The target was an ester cyclase from Dyadobacter.

Target sequence: MNNMAMLKAHHAESQSNPDVDLVVKYLDRVWNQKRFAELSVYLDDDYIDHSMPHVSVRNKDGLLLYLHELTRTVSHTTEIVGLTTLGELVICHIRISVSAVCMTDEVSGRAEVFYGYRTFRMCNGKIAEHWEII

Starting nanobody, numbered sequentially rather than by an antibody scheme: QVKLQQSGGGLVQPGGSLRLSCAASESLPDFKTGGWYRQAPGNQRELVATIEYMGFPYYADSVKGRFTISRDNAKNTVYLQMNNLEPGDTAVYYCNLRRNRLIGPAEDYWGQGTQVTVSS

The two are predicted to dock like this:
């Protein structure tokens, strides 16, 4: 399934919930397309990221550092393979493809695939909290 | 109950090397991160290094370039290779495994601790 087919499937769901629309755009534009300057378009000022490894980086600044370092060390793509909502939560079933990046920014080695979930709590049209299970 | 068994450590001279191991009783891919912390007498426990399920490592500034964290999923083991050791690296080293949940607080599991002593 290509990115356009995935977007069309999630667009049908998102027409009834603008929070879904925002989460889908966030994963695509920030995580997949590396548009880190757009982070504050999607994330609340008091954003809490429970998926970060220690308390000092469970905020927007910590996520930004993480994304820069992740992109420097691996090539990664997130696909939404399922999505549901529960109250103010958007729960994404995801497929992550990961390959190591060498010093020349070329992908080295075989891609490794992970399946898991990202849970987003929405507040006032922005993402306020995030959890990840892999 | 997740159990972590540490091994390695000991006494070494400055500039020496040690490799710490942490074997888990459960499968490593079930954990978001594996990591190493250290605590010197009179100090708080501090982060040394972590490695997440995608293989992305994080290092404290004080050990960057000298320490390497890795994992072997077939052996359910997390490793810390420590090179160019300095007296300031003297501490008890604790391994940690962290399991995230769909919603709510993560679960942390700790090893028993391994003494590393660097003396001239």
């Amino acid at each position: 399934m290509n990115n356009m087919a995935m977007l069309k499937a999630h667009h049908a769901e998102s027409q009834s919930n603008p929070d879904v629309d925002l989460v889908v755009k966030y994963l695509d534009r920030v995580w997949n397309q590396k548009r880190f300057a757009e982070l504050s378009v999607y994330l609340d000022d008091d954003y809490i990221d429970h998926s970060m490894p220690h308390v000092s980086v469970r905020n927007k600044d910590g996520l930004l550092l993480y994304l820069h370092e992740l992109t420097r060390t691996v090539s990664h793509t997130t696909e939404i393979v399922g999505l549901t909502t529960l109250g103010e939560l958007v729960i994404c079933h995801i497929r992550i493809s990961v390959s190591a990046v060498c010093m020349t920014d070329e992908v080295s080695g075989r891609a490794e695939v992970f399946y898991g979930y990202r849970t987003f709590r929405m507040c006032n049209g922005k993402i306020a909290e995030h959890w990840e299970i892999i | 109950q997740v159990k972590l068994q540490q091994s390695g450590g000991g006494l070494v001279q400055p500039g020496g090397s040690l490799r710490l191991s942490c074997a888990a009783s459960e499968s490593l891919p079930d954990f978001k991160t594996g990591g190493w912390y250290r605590q010197a007498p009179g100090n708080q426990r501090e982060l040394v290094a972590t490695i997440e399920y995608m293989g992305f490592p994080y290092y404290a500034d004080s050990v960057k370039g000298r320490f390497t964290i890795s994992r072997d999923n077939a052996k359910n083991t997390v490793y810390l290779q420590m090179n160019n050791l300095e007296p300031g690296d003297t501490a008890v080293y604790y391994c940690n495994l962290r399991r995230n949940r769909l919603i709510g607080p993560a679960e942390d599991y700790w090893g028993q601790g391994t003494q590393v002593t660097v003396s001239s």

All structures and binding effects described here were computed, and none were measured.

The first mutant combined Glu52Leu and Met54Tyr in the nanobody's CDR2 with Asn100Trp in CDR3. The starting design, which served as the template, had no reliable placement on the target, so the old residues had no identifiable partners. Set against the template, the mutant was predicted to be worse. It too lacked a credible pose. The swaps removed a charge and added two aromatic rings, but this more hydrophobic surface did not settle the complex, and no single swap could be blamed.

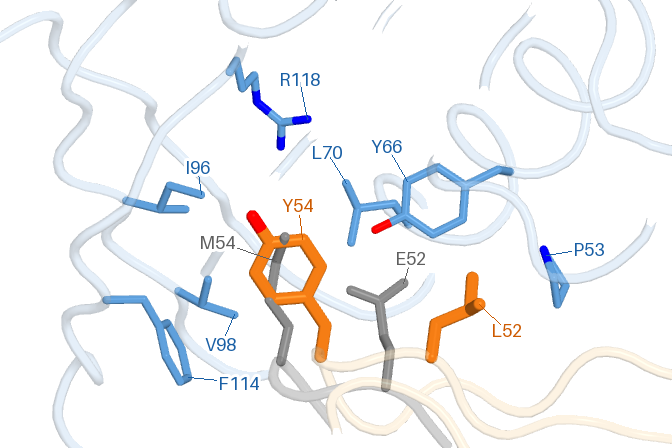
Met54Tyr and Glu52Leu near target Pro53, Tyr66, Leu70, Ile96 and Val98, with old side chains in gray, new ones in orange and target residues in blue. In every panel, a dashed line is a polar contact in that particular model; the description keeps to bonds found in a majority of the models.

The next mutant carried Tyr53His in CDR2, along with Arg101Gly and Ile103Leu in CDR3, all at positions with no established contacts. Against the target, it performed worse than the template in the prediction. Its placement remained uncertain. A smaller ring, a lost positive charge and a more flexible loop were all possible costs, but there were no contacts by which to judge them.

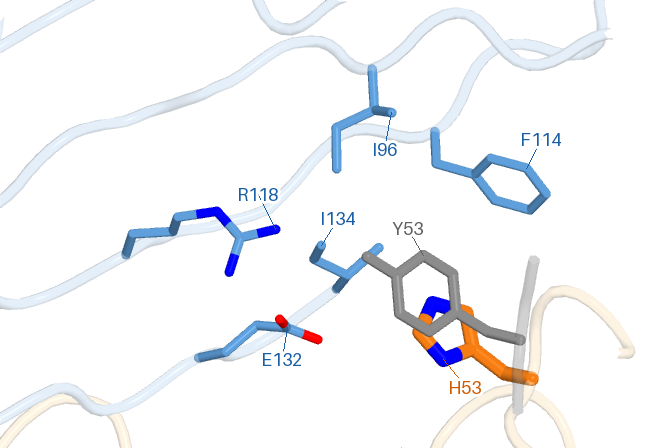
Tyr53His with target Ile96, Phe114, Arg118, Glu132 and Ile134.

Ile103Ser replaced a branched hydrophobic residue in CDR3, whose partners were unknown, with a small polar one. The complex was predicted to bind about as tightly as that of the template, which was retained. Ser103 only grazed target Leu89 and Trp131. A short hydroxyl side chain offers little to such nonpolar neighbors, and the unchanged result suggested that the isoleucine had not been decisive in this background either.

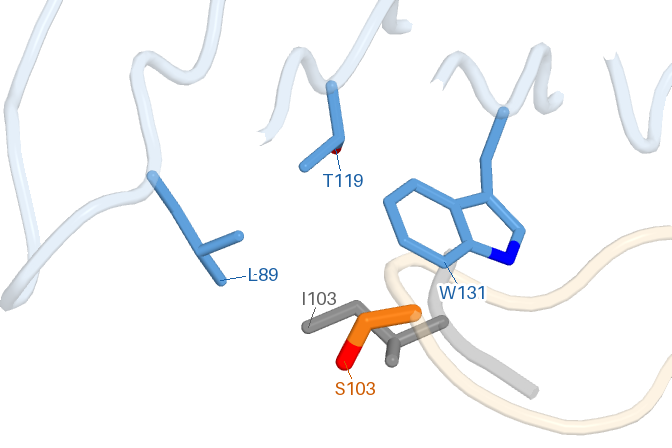
Ile103Ser with target Leu89, Thr119 and Trp131.

Thr33Ser removed one methyl group from a CDR1 residue that had no defined contact. Upon this swap, the modelled complex formed about as readily as before. No dependable pose emerged, and the template stayed. Serine keeps the hydroxyl of threonine, so the change may have been too modest to matter.

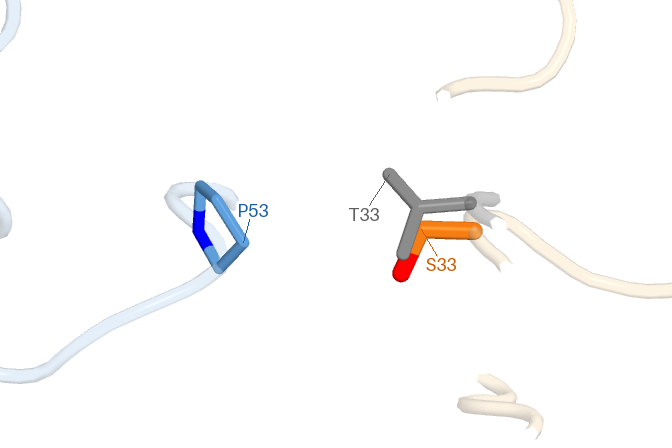
Thr33Ser with target Pro53.

Met54Leu and Tyr58Phe were tried together in CDR2, where neither original residue could be assigned a partner. Their predicted effect on binding was neutral, and they were not kept. The mutant's position on the target was still unresolved. Both swaps were conservative, one exchanging a flexible nonpolar chain for a branched one and the other removing a ring hydroxyl, so the loop probably presented much the same surface.

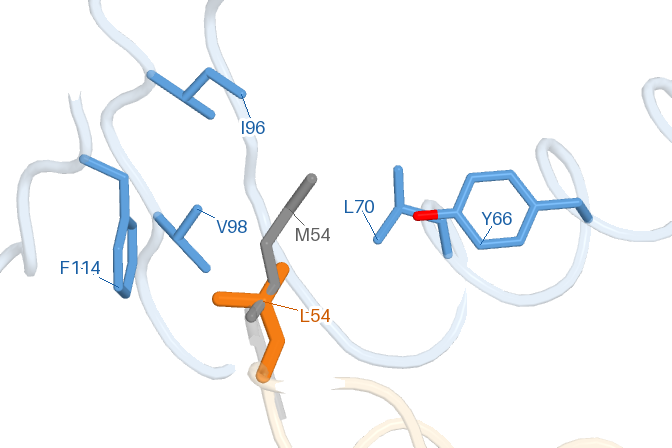
Met54Leu with target Tyr66, Leu70, Ile96, Val98 and Phe114.

Tyr58Ser in CDR2 and Ile103Thr in CDR3 put small hydroxyl side chains in place of two larger residues without known contacts. Here the pair kept predicted binding steady, leaving the template unchanged. Neither new residue could be placed with confidence. As with Ile103Ser, a polar residue at position 103 appeared to be tolerated, although tolerance in a poorly defined complex said little about what a well-seated one would need.

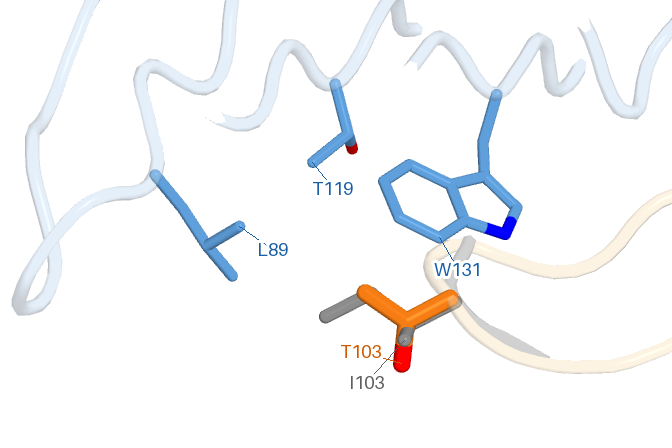
Ile103Thr with target Leu89, Thr119 and Trp131.

Leu102Val shortened a CDR3 side chain whose place on the target was undetermined. Compared with the template, the mutant was computed to be worse. It gave no trustworthy pose, so contacts could not explain the loss. Valine branches at the beta carbon, right beside the backbone, and may have restricted the loop in a way that leucine did not.

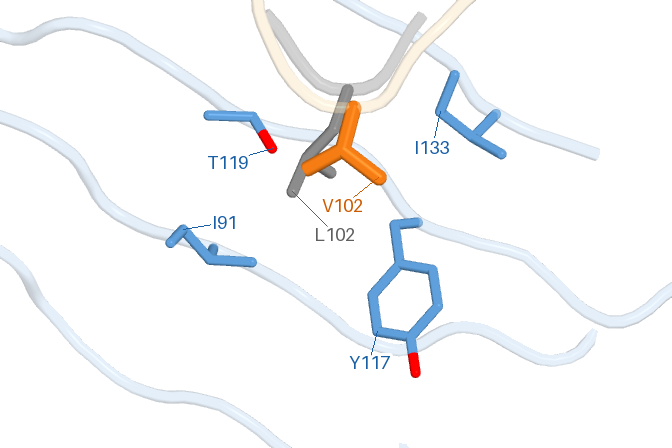
Leu102Val with target Ile91, Tyr117, Thr119 and Ile133.

Tyr53Trp in CDR2 was paired with Gly104Leu in CDR3, again at positions lacking defined partners. This variant was predicted to perform worse against the target than the template. Its binding geometry stayed unclear. Both swaps added bulk, and the second also removed the backbone freedom of glycine, so either crowding or a stiffer loop could have been responsible.

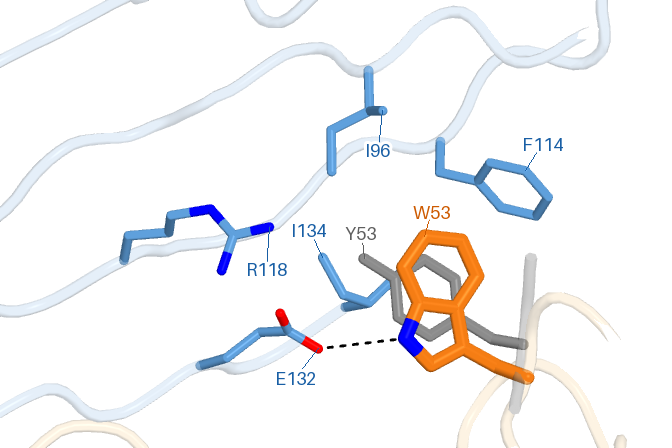
Tyr53Trp with target Ile96, Phe114, Arg118, Glu132 and Ile134.

Arg101Lys and Leu102Tyr altered adjacent CDR3 residues, neither of which had a settled contact. The resulting complex was expected to bind roughly as tightly as the template's, and the swaps were set aside. Lys101 brushed target Trp131, Glu132 and Ile133, while Tyr102 lay against target Tyr117 and Ile133. An aromatic ring suits such neighbors, yet these contacts brought no net predicted advantage.

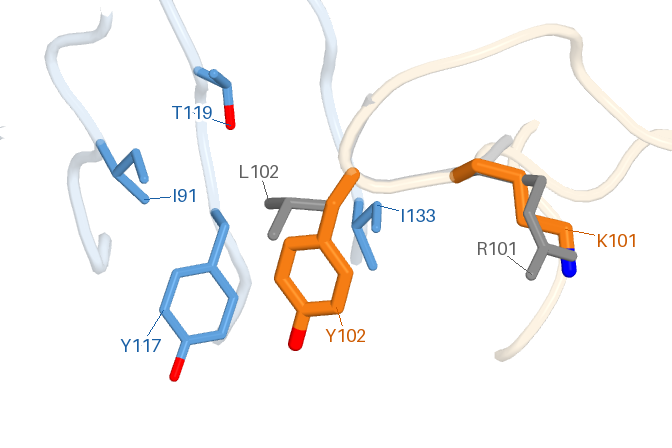
Leu102Tyr and Arg101Lys with target Ile91, Tyr117, Thr119 and Ile133.

Tyr53Asp in CDR2 and Leu102Arg in CDR3 introduced opposite charges in place of two uncharged residues with no assigned partners. With these swaps, the complex was predicted to form less readily. No convincing pose was found. Charged groups are costly to bury without a complementary partner, which may have counted against either swap.

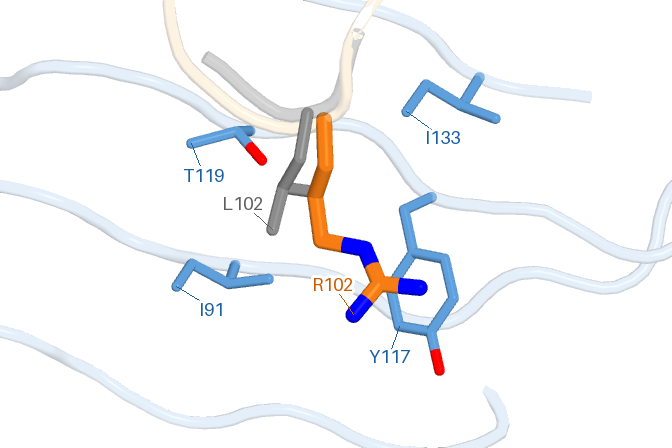
Leu102Arg with target Ile91, Tyr117, Thr119 and Ile133.

Tyr58Trp enlarged an aromatic residue in CDR2 whose contacts were still undefined. The computed effect was favorable for binding, and this mutant became the template. The nanobody now took up a definable pose, although Trp58 itself held no persistent contact with the target, so direct contacts did not explain the gain. Phenylalanine and serine here had brought no benefit in their double mutants, suggesting that the larger indole ring might have helped to shape or orient the binding surface.

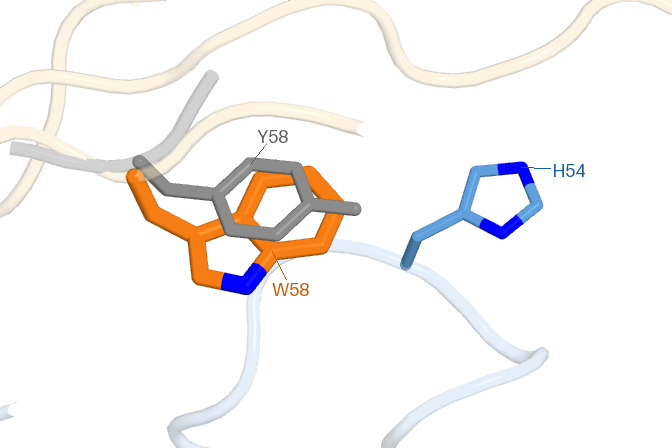
Tyr58Trp with target His54.

Leu102Ile was made on this new template, in which CDR3 Leu102 rested against target Tyr117 and formed a backbone hydrogen bond with target Thr119. Here the swap lowered predicted binding and was discarded. The pose became uncertain again. Isoleucine matches leucine in size and is similarly hydrophobic, but it shares the beta branch of valine. The two results together suggested that branching next to the backbone was poorly accommodated at this position.

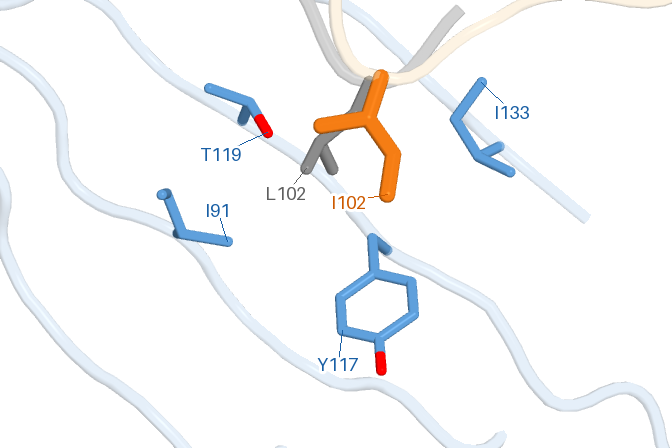
Leu102Ile with target Ile91, Tyr117, Thr119 and Ile133.

Pro57Thr in CDR2 and Glu107Asp in CDR3 changed two residues that made no lasting contact with the target. Relative to the template, the mutant was predicted to be better, and both swaps were carried forward. Neither new residue engaged the target, and the neighboring nanobody residue Phe56 lost its packing against target Thr73. The contacts therefore did not account for the improvement. Removing the proline may have let CDR2 relax, but its effect could not be separated from that of the shorter acid.

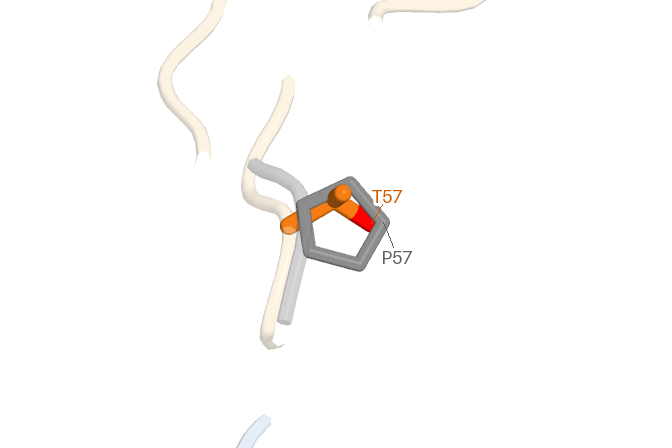
Pro57Thr, with no target residue close enough to be drawn.

The following mutant combined Lys32His in CDR1 with Arg101Lys in CDR3. Lys32 had packed against target Glu132, a strand residue, and formed a salt bridge with it, whereas Arg101 had only skimmed target Trp131, Glu132 and Ile133. Against the target, the variant performed better than the template in the prediction and replaced it. His32 kept the packing and made a hydrogen bond to Glu132 in place of the salt bridge, while Lys101 lightly touched Trp131 and Ile133. In addition, nanobody Tyr53 now packed against Glu132 and hydrogen-bonded to it. The more compact histidine may have left room for two side chains to share the carboxylate, though neither swap was tested alone.

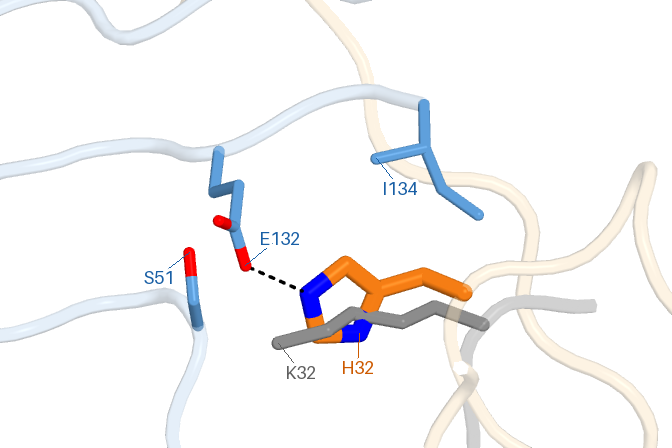
Lys32His with target Ser51, Glu132 and Ile134.

Glu52Asp in CDR2 was then combined with Leu102Gly in CDR3. Glu52 had hydrogen-bonded to and packed against Tyr66 on a target helix. Leu102 had packed against target Tyr117 and Ile133 and made its backbone hydrogen bond with Thr119. The mutant complex was predicted to bind more tightly, and it became the template. Asp52 preserved both interactions with Tyr66, whereas Gly102 gave up the leucine's contacts and merely grazed target Trp131 and Ile133.

New contacts appeared elsewhere: nanobody Met54 packed against target His76, Trp58 hydrogen-bonded to target Ser56, and nanobody Asn73 hydrogen-bonded to target Glu112. The shorter acid may have drawn CDR2 closer, or the glycine may have freed CDR3 so that the whole nanobody could settle differently. The latter reading agreed with the poor showing of the more restrictive valine and isoleucine at position 102, but the pairing left the credit uncertain.

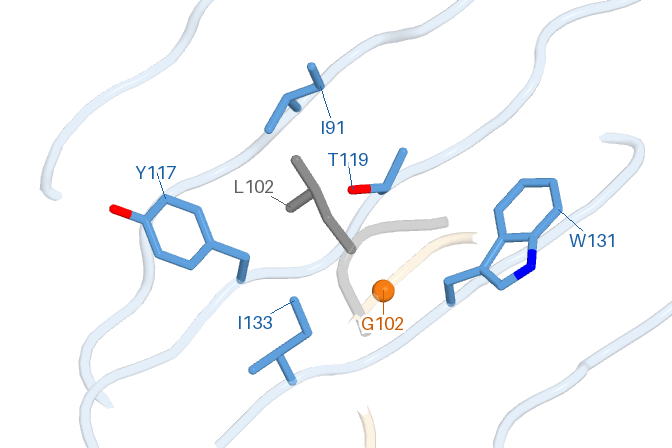
Leu102Gly with target Ile91, Tyr117, Thr119, Trp131 and Ile133.

Pro29Leu and Gly34Ala in CDR1 were introduced with Arg99Gln in CDR3. Pro29 had made only glancing contact with target Glu112, Phe114 and Ile134, and the other two residues had no steady partners. Upon these swaps, the modelled complex formed more readily, and all three were kept. Leu29 packed against Phe114 on a target strand, while Ala34 and Gln99 made no consistent contact, and the hydrogen bond from nanobody Asn73 to Glu112 disappeared. Leucine's longer nonpolar reach toward the aromatic ring offered a plausible reason for the gain, although the other swaps could have acted indirectly.

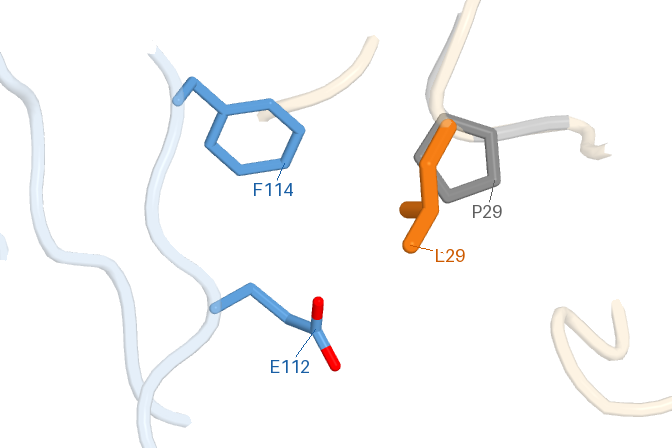
Pro29Leu with target Glu112 and Phe114.

This last mutant was the best design overall. It was predicted to bind far better than the starting nanobody, and its interface was modelled with confidence. It carried Pro29Leu, Lys32His, Gly34Ala, Glu52Asp, Pro57Thr, Tyr58Trp, Arg99Gln, Arg101Lys, Leu102Gly and Glu107Asp.

Final sequence: QVKLQQSGGGLVQPGGSLRLSCAASESLLDFHTAGWYRQAPGNQRELVATIDYMGFTWYADSVKGRFTISRDNAKNTVYLQMNNLEPGDTAVYYCNLRQNKGIGPADDYWGQGTQVTVSS

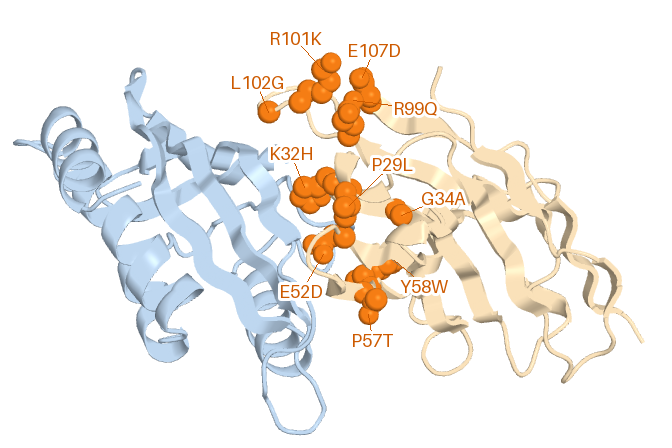
The whole final complex, with the target in pale blue, the nanobody in pale orange and side chains that differ from the start as orange spheres.

For this target, the predictions favored an interface built mainly on CDR2, with hydrophobic packing beside well-placed hydrogen bonds. Nanobody Tyr53 supplied both, laying its ring against target Ile96, Phe114, Glu132 and Ile134 while hydrogen-bonding to Arg118 and Glu132. The flexible, nonpolar Met54 fitted among target Tyr66, Leu70, His76, Ile96 and Val98. The aromatic Phe56 covered target Tyr66 and Glu69, and a short acid at position 52 hydrogen-bonded to Tyr66. A large aromatic residue was preferred at position 58, where tryptophan, the only swap to improve the prediction on its own, ultimately packed against target Pro53, His54 and Val57 and hydrogen-bonded to Ser56. Nanobody Thr50 and framework Leu47 supported the same target loop at Pro53 and His54, respectively.

Around this core, the favored design placed a nonpolar side chain at position 29 against target Phe114 and a compact hydrogen-bonding ring at position 32 against Glu132, with further packing on Ser51 and Ile134. In CDR3, Asn100 hydrogen-bonded to the backbone of target Glu132, the hydrophobic Ile103 rested on Leu89 and Trp131, and glycine sufficed at position 102.

The predictions argued most clearly against beta-branched residues at position 102. They also favored leaving Tyr53 intact, since every mutant that replaced it fared worse, albeit always with other swaps present. Finally, nanobody Arg98 remained close to target Arg58, a pairing of like charges that was never tested but would be expected to oppose binding.